User: The target is a DUF1868 domain-containing protein from Marseilleviridae: MMKISQDGIYQPFYGVTVLSKNLDKETFLIEEEIWKSSLSSAFSPLPFESYHMTVFDLVVPENSQTKEKFGNFLSQNRVLLNKIAQECQKEREFVARLKRIYWTKGTLGIELEPCFDRRIRERISKRAGIKDNLGYTFHMTLAYRYKDRVLSEQEIESLKKVIRRVFPSGFAKFERPKLHMFESMREFICCE

The starting minibinder is: SYRAALRAAKDPVDRFLVIREAREEWRRRFGDRARKAGLTAKEQEAILEEAAEYFDGGSPDAEELLAFKRRELRGYSREYARLRREARRRDDA

Here is the predicted structure of the unmutated complex.
Amino acid sequence: MMKISQDGIYQPFYGVTVLSKNLDKETFLIEEEIWKSSLSSAFSPLPFESYHMTVFDLVVPENSQTKEKFGNFLSQNRVLLNKIAQECQKEREFVARLKRIYWTKGTLGIELEPCFDRRIRERISKRAGIKDNLGYTFHMTLAYRYKDRVLSEQEIESLKKVIRRVFPSGFAKFERPKLHMFESMREFICCE
Amino acid sequence: SYRAALRAAKDPVDRFLVIREAREEWRRRFGDRARKAGLTAKEQEAILEEAAEYFDGGSPDAEELLAFKRRELRGYSREYARLRREARRRDDA
Repeated sequence: MMKISQDGIYQPFYGVTVLSKNLDKETFLIEEEIWKSSLSSAFSPLPFESYHMTVFDLVVPENSQTKEKFGNFLSQNRVLLNKIAQECQKEREFVARLKRIYWTKGTLGIELEPCFDRRIRERISKRAGIKDNLGYTFHMTLAYRYKDRVLSEQEIESLKKVIRRVFPSGFAKFERPKLHMFESMREFICCE
Repeated sequence: SYRAALRAAKDPVDRFLVIREAREEWRRRFGDRARKAGLTAKEQEAILEEAAEYFDGGSPDAEELLAFKRRELRGYSREYARLRREARRRDDA
């Protein structure tokens, strides 16, 4: 399933995840900088309100990737999803250290080192019957890539300056983990 | 009403469905206006998603959407302001 088209349009992509929304108020400057710069010719910026760190990525079967099938999946897992939300309610907000800006064939983002108790991942893994991904690298995605072109260090430099302005302490603030459901990468609906 | 439906939601799934329906209604209302203004698909998607995300977990009604758009006209998002000026120029031509 494609998350973004070759023209930079986010596509339907359904799922359930546990994530923590970013709480820093000036992150709109980051989205704006990507829009204004040459980066927007290769990346489609996410709304700044959607910036988050994924805590546990719940798997949605490939056969549930229509609106109707996703609704059926949610109905069939109502009890489990409620239990996962209850585990999230035991958690607290946290901060994460910004490590570096990175980009891949698929995304542009910031690597994070969060200060939170990772045992929530074990509890969710056990309840959901899904293996926790050992060595998972935490991150905050800023944009999805729709063109595979070479990027220069100069293109990133102004974004780095804006990121330093938005996070002068070198730390980003995040809500406690909460259960979310989504129908595209741009829009994560808090279900708590 | 939306707020009453949200209060009546008993679990995460019901909460999601209430919010999704409300966002789809706002997208239908706003998307038609954006299309008639001549915005490209990419421009429409950016504006619609930002407006929907702004009301995430809130009370998305017509008055709140209009208040959101008024704040955007004052430069809350320069890209919104640019896209809106572009669409207005097309309508005036």

How does it sit?

Reply: Mainly on its second helix. Binder Pro12, Val13, Phe16 and Ile19 cover a largely hydrophobic patch including target Phe70, Leu74, Leu179, Met181, Ile189 and Cys191. Around it, binder residues form salt bridges with target Arg78, Lys67, Glu183 and Glu187. These structures and all binding effects that follow are computed, not measured.

User: With this as the template, what does Tyr76His do? Tyr76, in the fourth helix, rests against target Phe48.

Reply: It is predicted to be neutral. His76 touches target Glu31 instead, so the aromatic pairing seems dispensable.

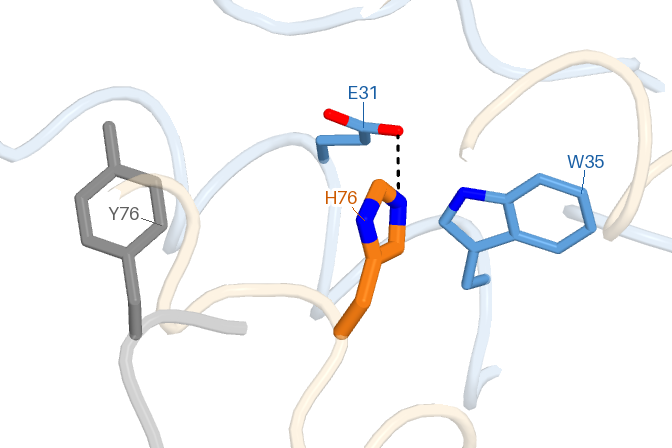
Tyr76His beside target Glu31 and Trp35, with the old side chain gray, the new one orange and target residues blue. The close-ups each come from a single predicted structure, whose polar contacts are dashed; a bond that most other predictions lack is treated as absent in the text.

User: And Arg15Tyr? Arg15 touches target Cys191 and Glu192, hydrogen-bonding to the latter's backbone.

Reply: The modelled interaction gets weaker. Tyr15 keeps both neighbors but loses the hydrogen bond, and the binder shifts, pulling Pro12 and Phe16 off target Cys191. Flexible, positive arginine probably suits this acidic chain end better.

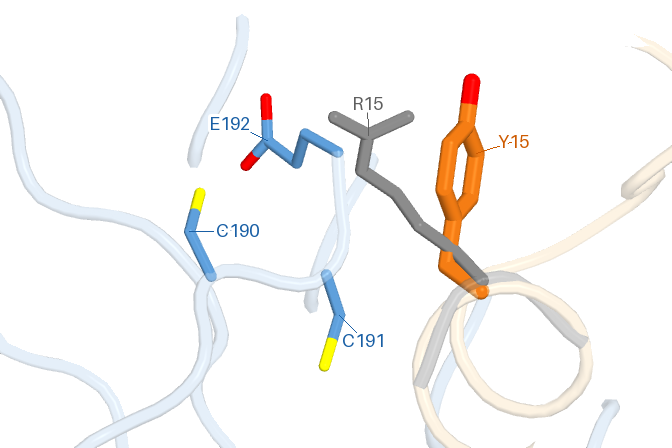
Arg15Tyr with target Cys190, Cys191 and Glu192.

User: What about Val13Leu + Phe16Leu? Val13 touches target Leu74 and Arg78, while Phe16 lies among Phe70, Leu74, Met181, Glu183, Ile189 and Cys191.

Reply: The pair is predicted to weaken binding greatly, leaving no reliable binding mode. Leucine may crowd position 13 or underfill the space at 16; the effects cannot be separated.

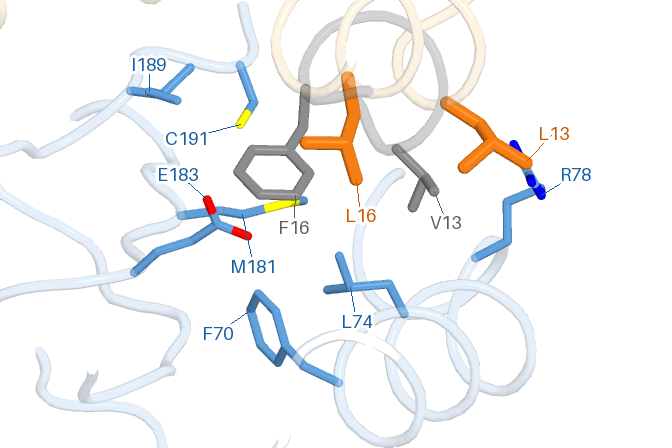
Val13Leu + Phe16Leu with target Phe70, Leu74, Met181 and their neighbors.

User: Glu53, in the third helix, sits near a like charge, target Glu187. What does Glu53Asp do?

Reply: Predicted binding is about unchanged. The pose shifts and the shorter Asp53 has no stable target contact, suggesting that the repulsion costs little.

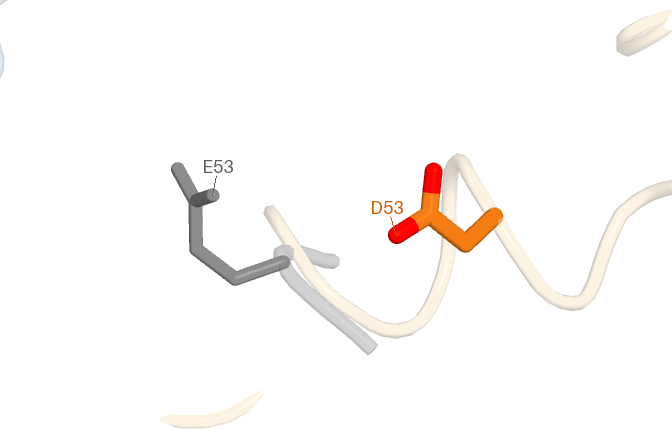
Glu53Asp, with no target residue near enough to show.

User: How about Phe16Tyr, in the middle of the hydrophobic patch?

Reply: It is expected to neither help nor hurt. Tyr16 keeps the ring's contacts and hydrogen-bonds to target Glu183, but binder Arg20 loses its salt bridge to that residue, perhaps cancelling the gain.

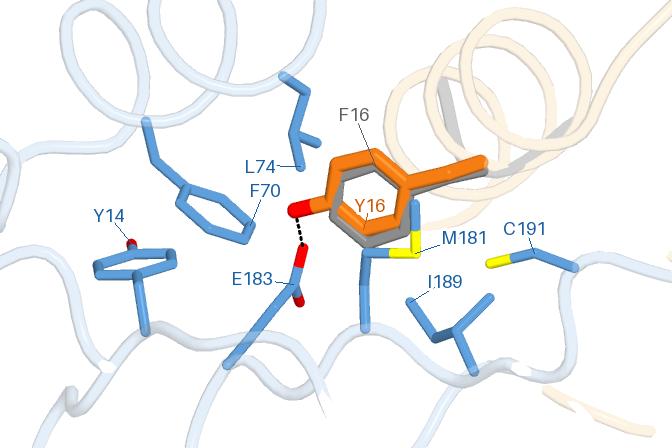
Phe16Tyr with target Phe70, Leu74, Met181, Glu183 and their neighbors.

User: Pro12 starts the second helix, against target Asn82, Leu179 and Cys191. What of Pro12Glu?

Reply: This design is predicted to bind far more weakly, and its placement becomes uncertain. Glutamate probably puts a charge in mostly nonpolar surroundings while giving up proline's rigidity.

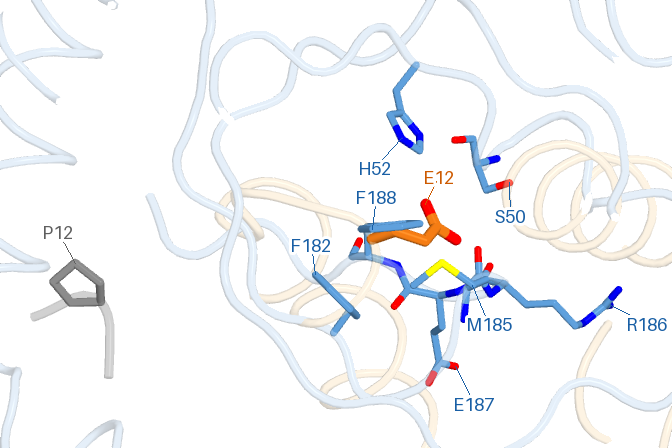
Pro12Glu with target residues including Phe182, Met185 and Phe188.

User: And Arg15Tyr + Ala46Phe? Arg15 holds the target's chain end, and Ala46 only grazes target Arg186.

Reply: They are predicted to be deleterious. Tyr15 lies against target Cys190 and Cys191 without the Glu192 hydrogen bond, and Phe46 finds no lasting partner. Arg15Tyr alone is also unfavorable, so it may account for the loss.

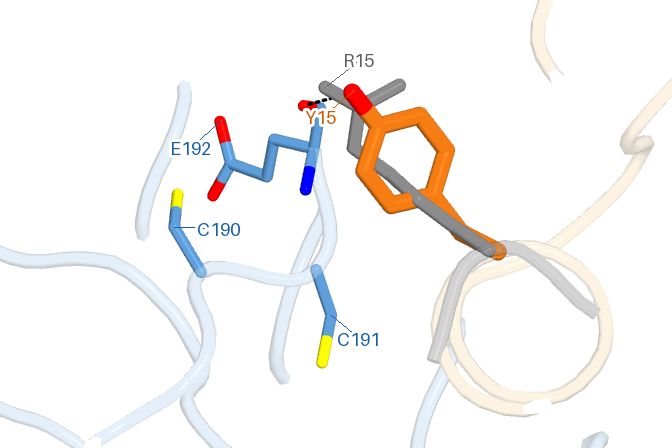
Arg15Tyr with target Cys190, Cys191 and Glu192.

User: Glu24 forms a salt bridge with target Lys67, close to target Glu183. Does Glu24Asp matter?

Reply: The modelled interaction holds steady. Asp24 keeps both the bridge and the nearby like charge, so either acid's length seems to serve.

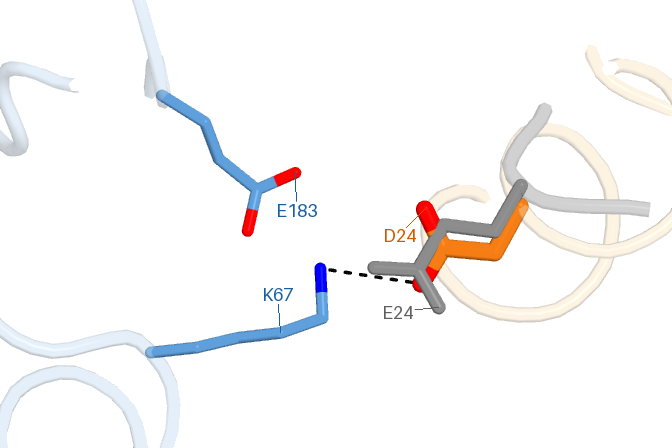
Glu24Asp with target Lys67 and Glu183.

User: What about Val13Asp + Glu45Gln? Val13 meets target Leu74 and Arg78; Glu45 just brushes target Arg186.

Reply: Together they are expected to hurt severely, and no trustworthy pose emerges. A charge against target Leu74 is the likelier cause, though neither substitution is isolated.

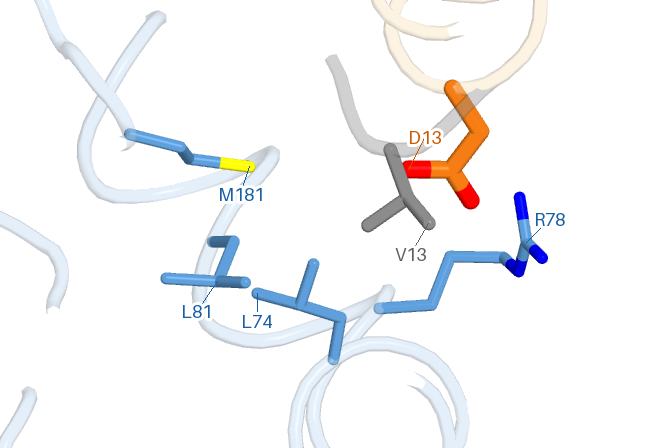
Val13Asp with target Leu74, Arg78, Leu81 and Met181.

User: Arg20 lies along target Lys67 and forms a salt bridge with target Glu183. How does Arg20Tyr fare?

Reply: It is predicted to weaken binding sharply, with no dependable pose. Since the Phe16Tyr design tolerates losing that bridge, the ring's bulk and stiffness may matter as well as the missing charge.

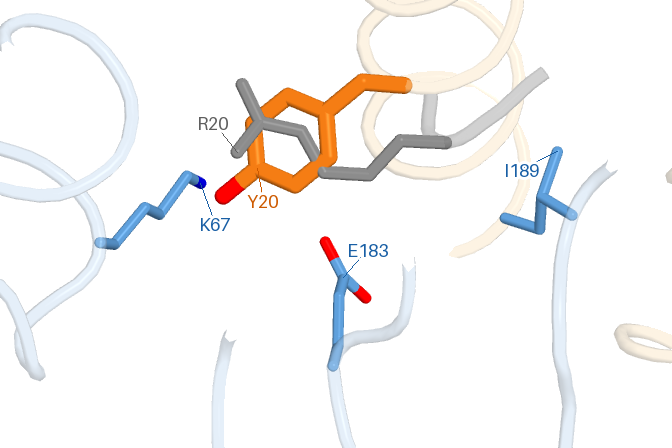
Arg20Tyr with target Lys67, Glu183 and Ile189.

User: And Asp56Gln, at a loop position with no regular target contact?

Reply: The substitution is predicted to be neutral. The pose moves, but Gln56 likewise has no persistent partner.

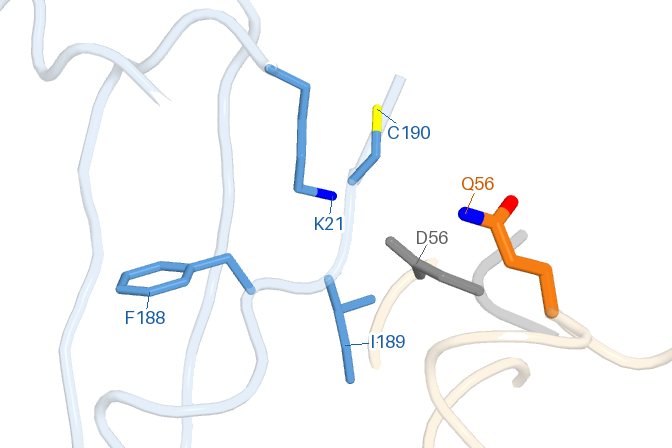
Asp56Gln with target Lys21, Phe188, Ile189 and Cys190.

User: What does Val13Trp do against target Leu74 and Arg78?

Reply: The modelled interaction gets much weaker, and the binder has no convincing placement. Tryptophan is probably too large. All the designs replacing Val13 suggest a snug, nonpolar site, though only this one changes it alone.

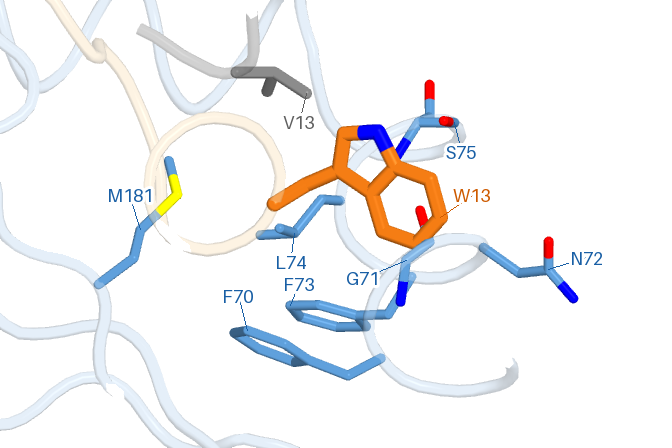
Val13Trp with target Phe70, Gly71, Leu74, Ser75 and their neighbors.

User: Arg23 touches target Ile189 and Glu187, forming a salt bridge with the latter. What about Arg23Leu?

Reply: This design is predicted to bind more tightly and becomes the template. Leu23 only skims those residues, but the binder shifts and its Arg74 gains a salt bridge with target Glu31. The shorter side chain may let the fourth helix settle better.

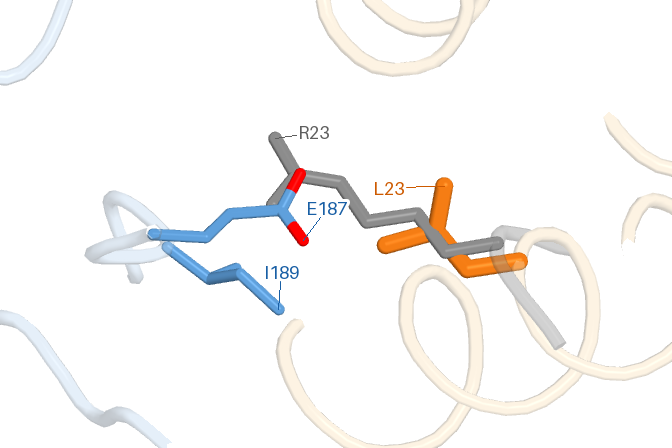
Arg23Leu with target Glu187 and Ile189.

User: How about Pro12Ile, where proline meets target Asn82, Leu179 and Cys191?

Reply: It is expected to hurt. Ile12 additionally reaches target Leu81, Met181 and Glu192, and its backbone hydrogen-bonds to Asn82, yet binder Arg27 loses its bridge to target Glu187. Given Pro12Glu too, proline's compact, rigid shape may count for more than extra contacts.

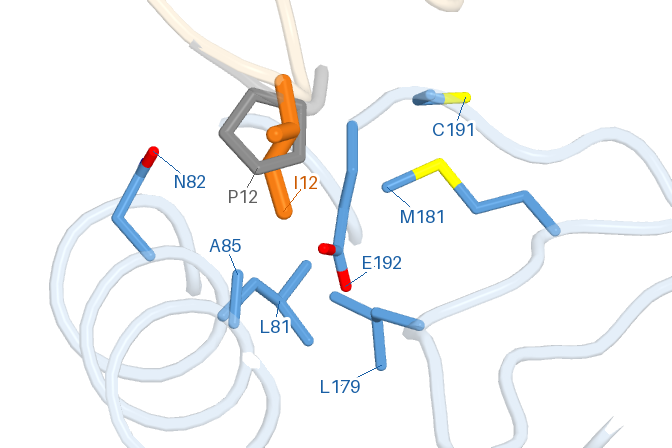
Pro12Ile with target Leu81, Asn82, Leu179, Met181 and their neighbors.

User: In the template, Arg71 rests on target Pro47 and Glu49. What does Arg71Lys do?

Reply: Predicted binding stays much the same. Lys71 retains both contacts and pairs with target Glu187, while binder Arg27 loses that partner, plausibly an even exchange.

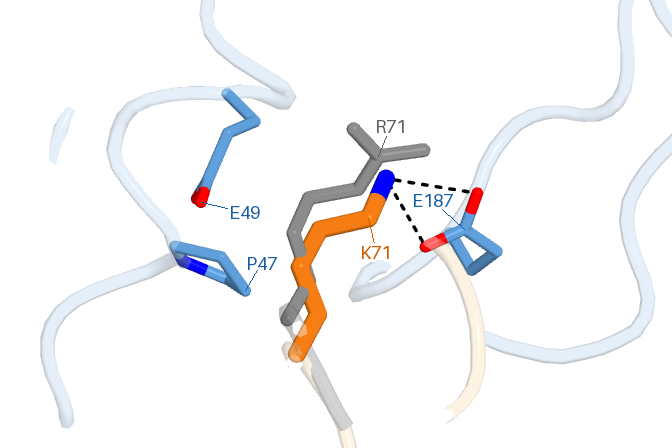
Arg71Lys with target Pro47, Glu49 and Glu187.

User: And Glu53Gln? In this template, Glu53 has no consistent target contact.

Reply: It is predicted to strengthen binding and is carried forward. Gln53 makes no steady contact either, though binder Asp11 now packs against target Arg78 and Asn82, and binder Glu24 against target Lys67. Removing a negative charge, which Glu53Asp keeps, may help near an acidic surface, but the local contacts offer no explanation.

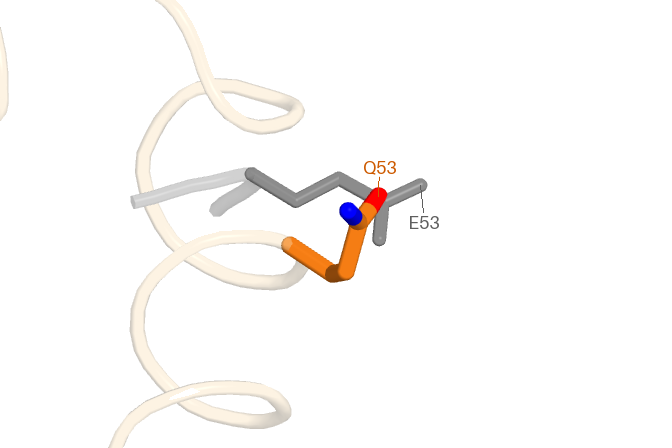
Glu53Gln, with no target residue near enough to show.

User: What about Glu24Asp + Phe68Tyr? Glu24 packs and pairs with target Lys67, and Phe68 touches target Glu187.

Reply: The combination is predicted to be neutral, so the template stays. Asp24 keeps the salt bridge but loses the packing, while Tyr68 also reaches target Ile189. Both appear to be conservative changes.

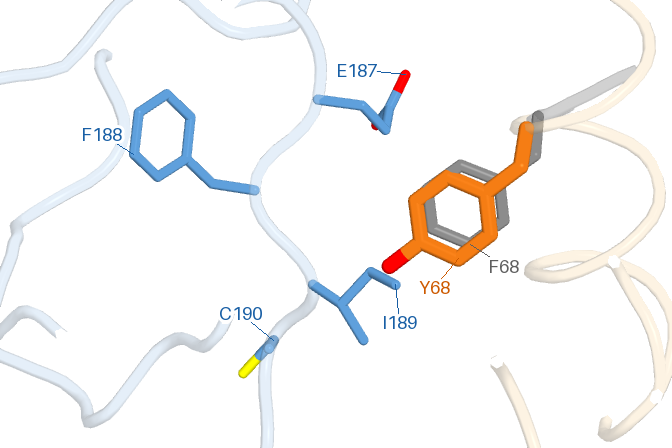
Phe68Tyr with target Glu187, Phe188, Ile189 and Cys190.

User: And Leu48Phe + Phe68Met? Binder Leu48 has no stable target contact, while Phe68 leans on target Glu187.

Reply: The modelled interaction gets stronger, and both substitutions are kept. Binder Phe48 still lacks a target partner, and Met68 stays against target Glu187. Binder Tyr76 gains a hydrogen bond to target Arg186 and binder Arg78 a salt bridge to target Glu32, while binder Arg15 loses a hydrogen bond to the target's backbone. Repacking within the binder may adjust the fourth helix, but neither substitution can be credited alone.

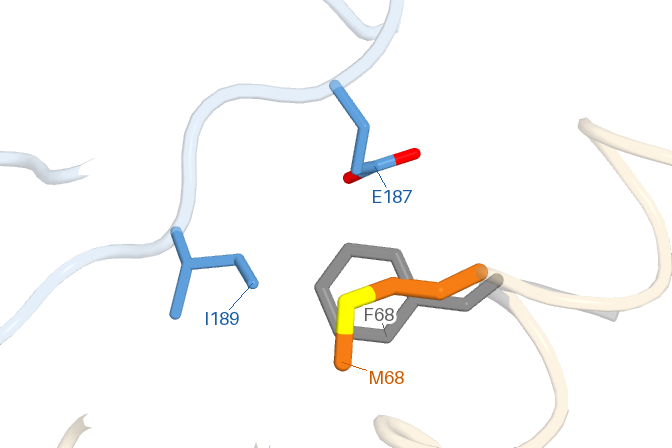
Phe68Met with target Glu187 and Ile189.

User: Which design is best overall?

Reply: The one carrying Arg23Leu + Leu48Phe + Glu53Gln + Phe68Met, which is predicted to bind far more tightly than the start: SYRAALRAAKDPVDRFLVIREALEEWRRRFGDRARKAGLTAKEQEAIFEEAAQYFDGGSPDAEELLAMKRRELRGYSREYARLRREARRRDDA

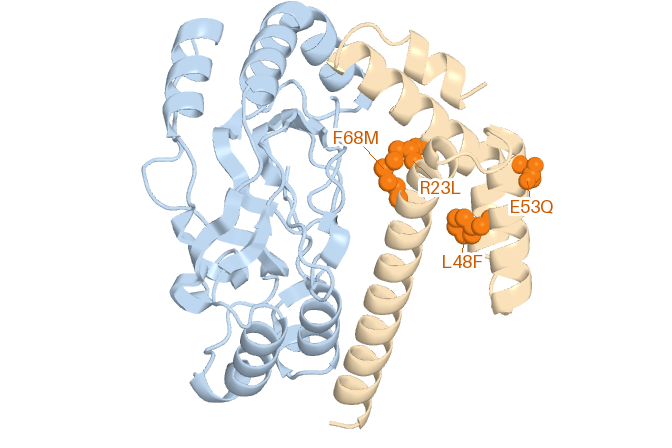
The final complex, with the target pale blue, the binder pale orange and the substituted side chains as orange spheres.

User: What does this target want from a binder?

Reply: The predictions favor a closely fitted core on the binder's second helix: rigid proline at 12, small nonpolar valine at 13, and phenylalanine or tyrosine at 16, with Ile19 against target Ile189. Around it, they favor arginine at 15 and 20, and either acid at 24 for target Lys67. Binder Asp11 and Asp14 pair with target Arg78 in the final model.

The fourth helix supplies a second, more polar contact area. There, binder Arg71, Arg74 and Arg78 meet the target's Glu187, Glu49, Glu31 and Glu32, and binder Arg82 hydrogen-bonds around target Ser44 and Tyr146. The predicted gains come from the margins: leucine at 23, uncharged glutamine at 53, and phenylalanine at 48 together with methionine at 68.

The predictions argue against charge or extra bulk at 12 and 13, against tyrosine at 15 or 20, and against assuming that more contacts mean a better design.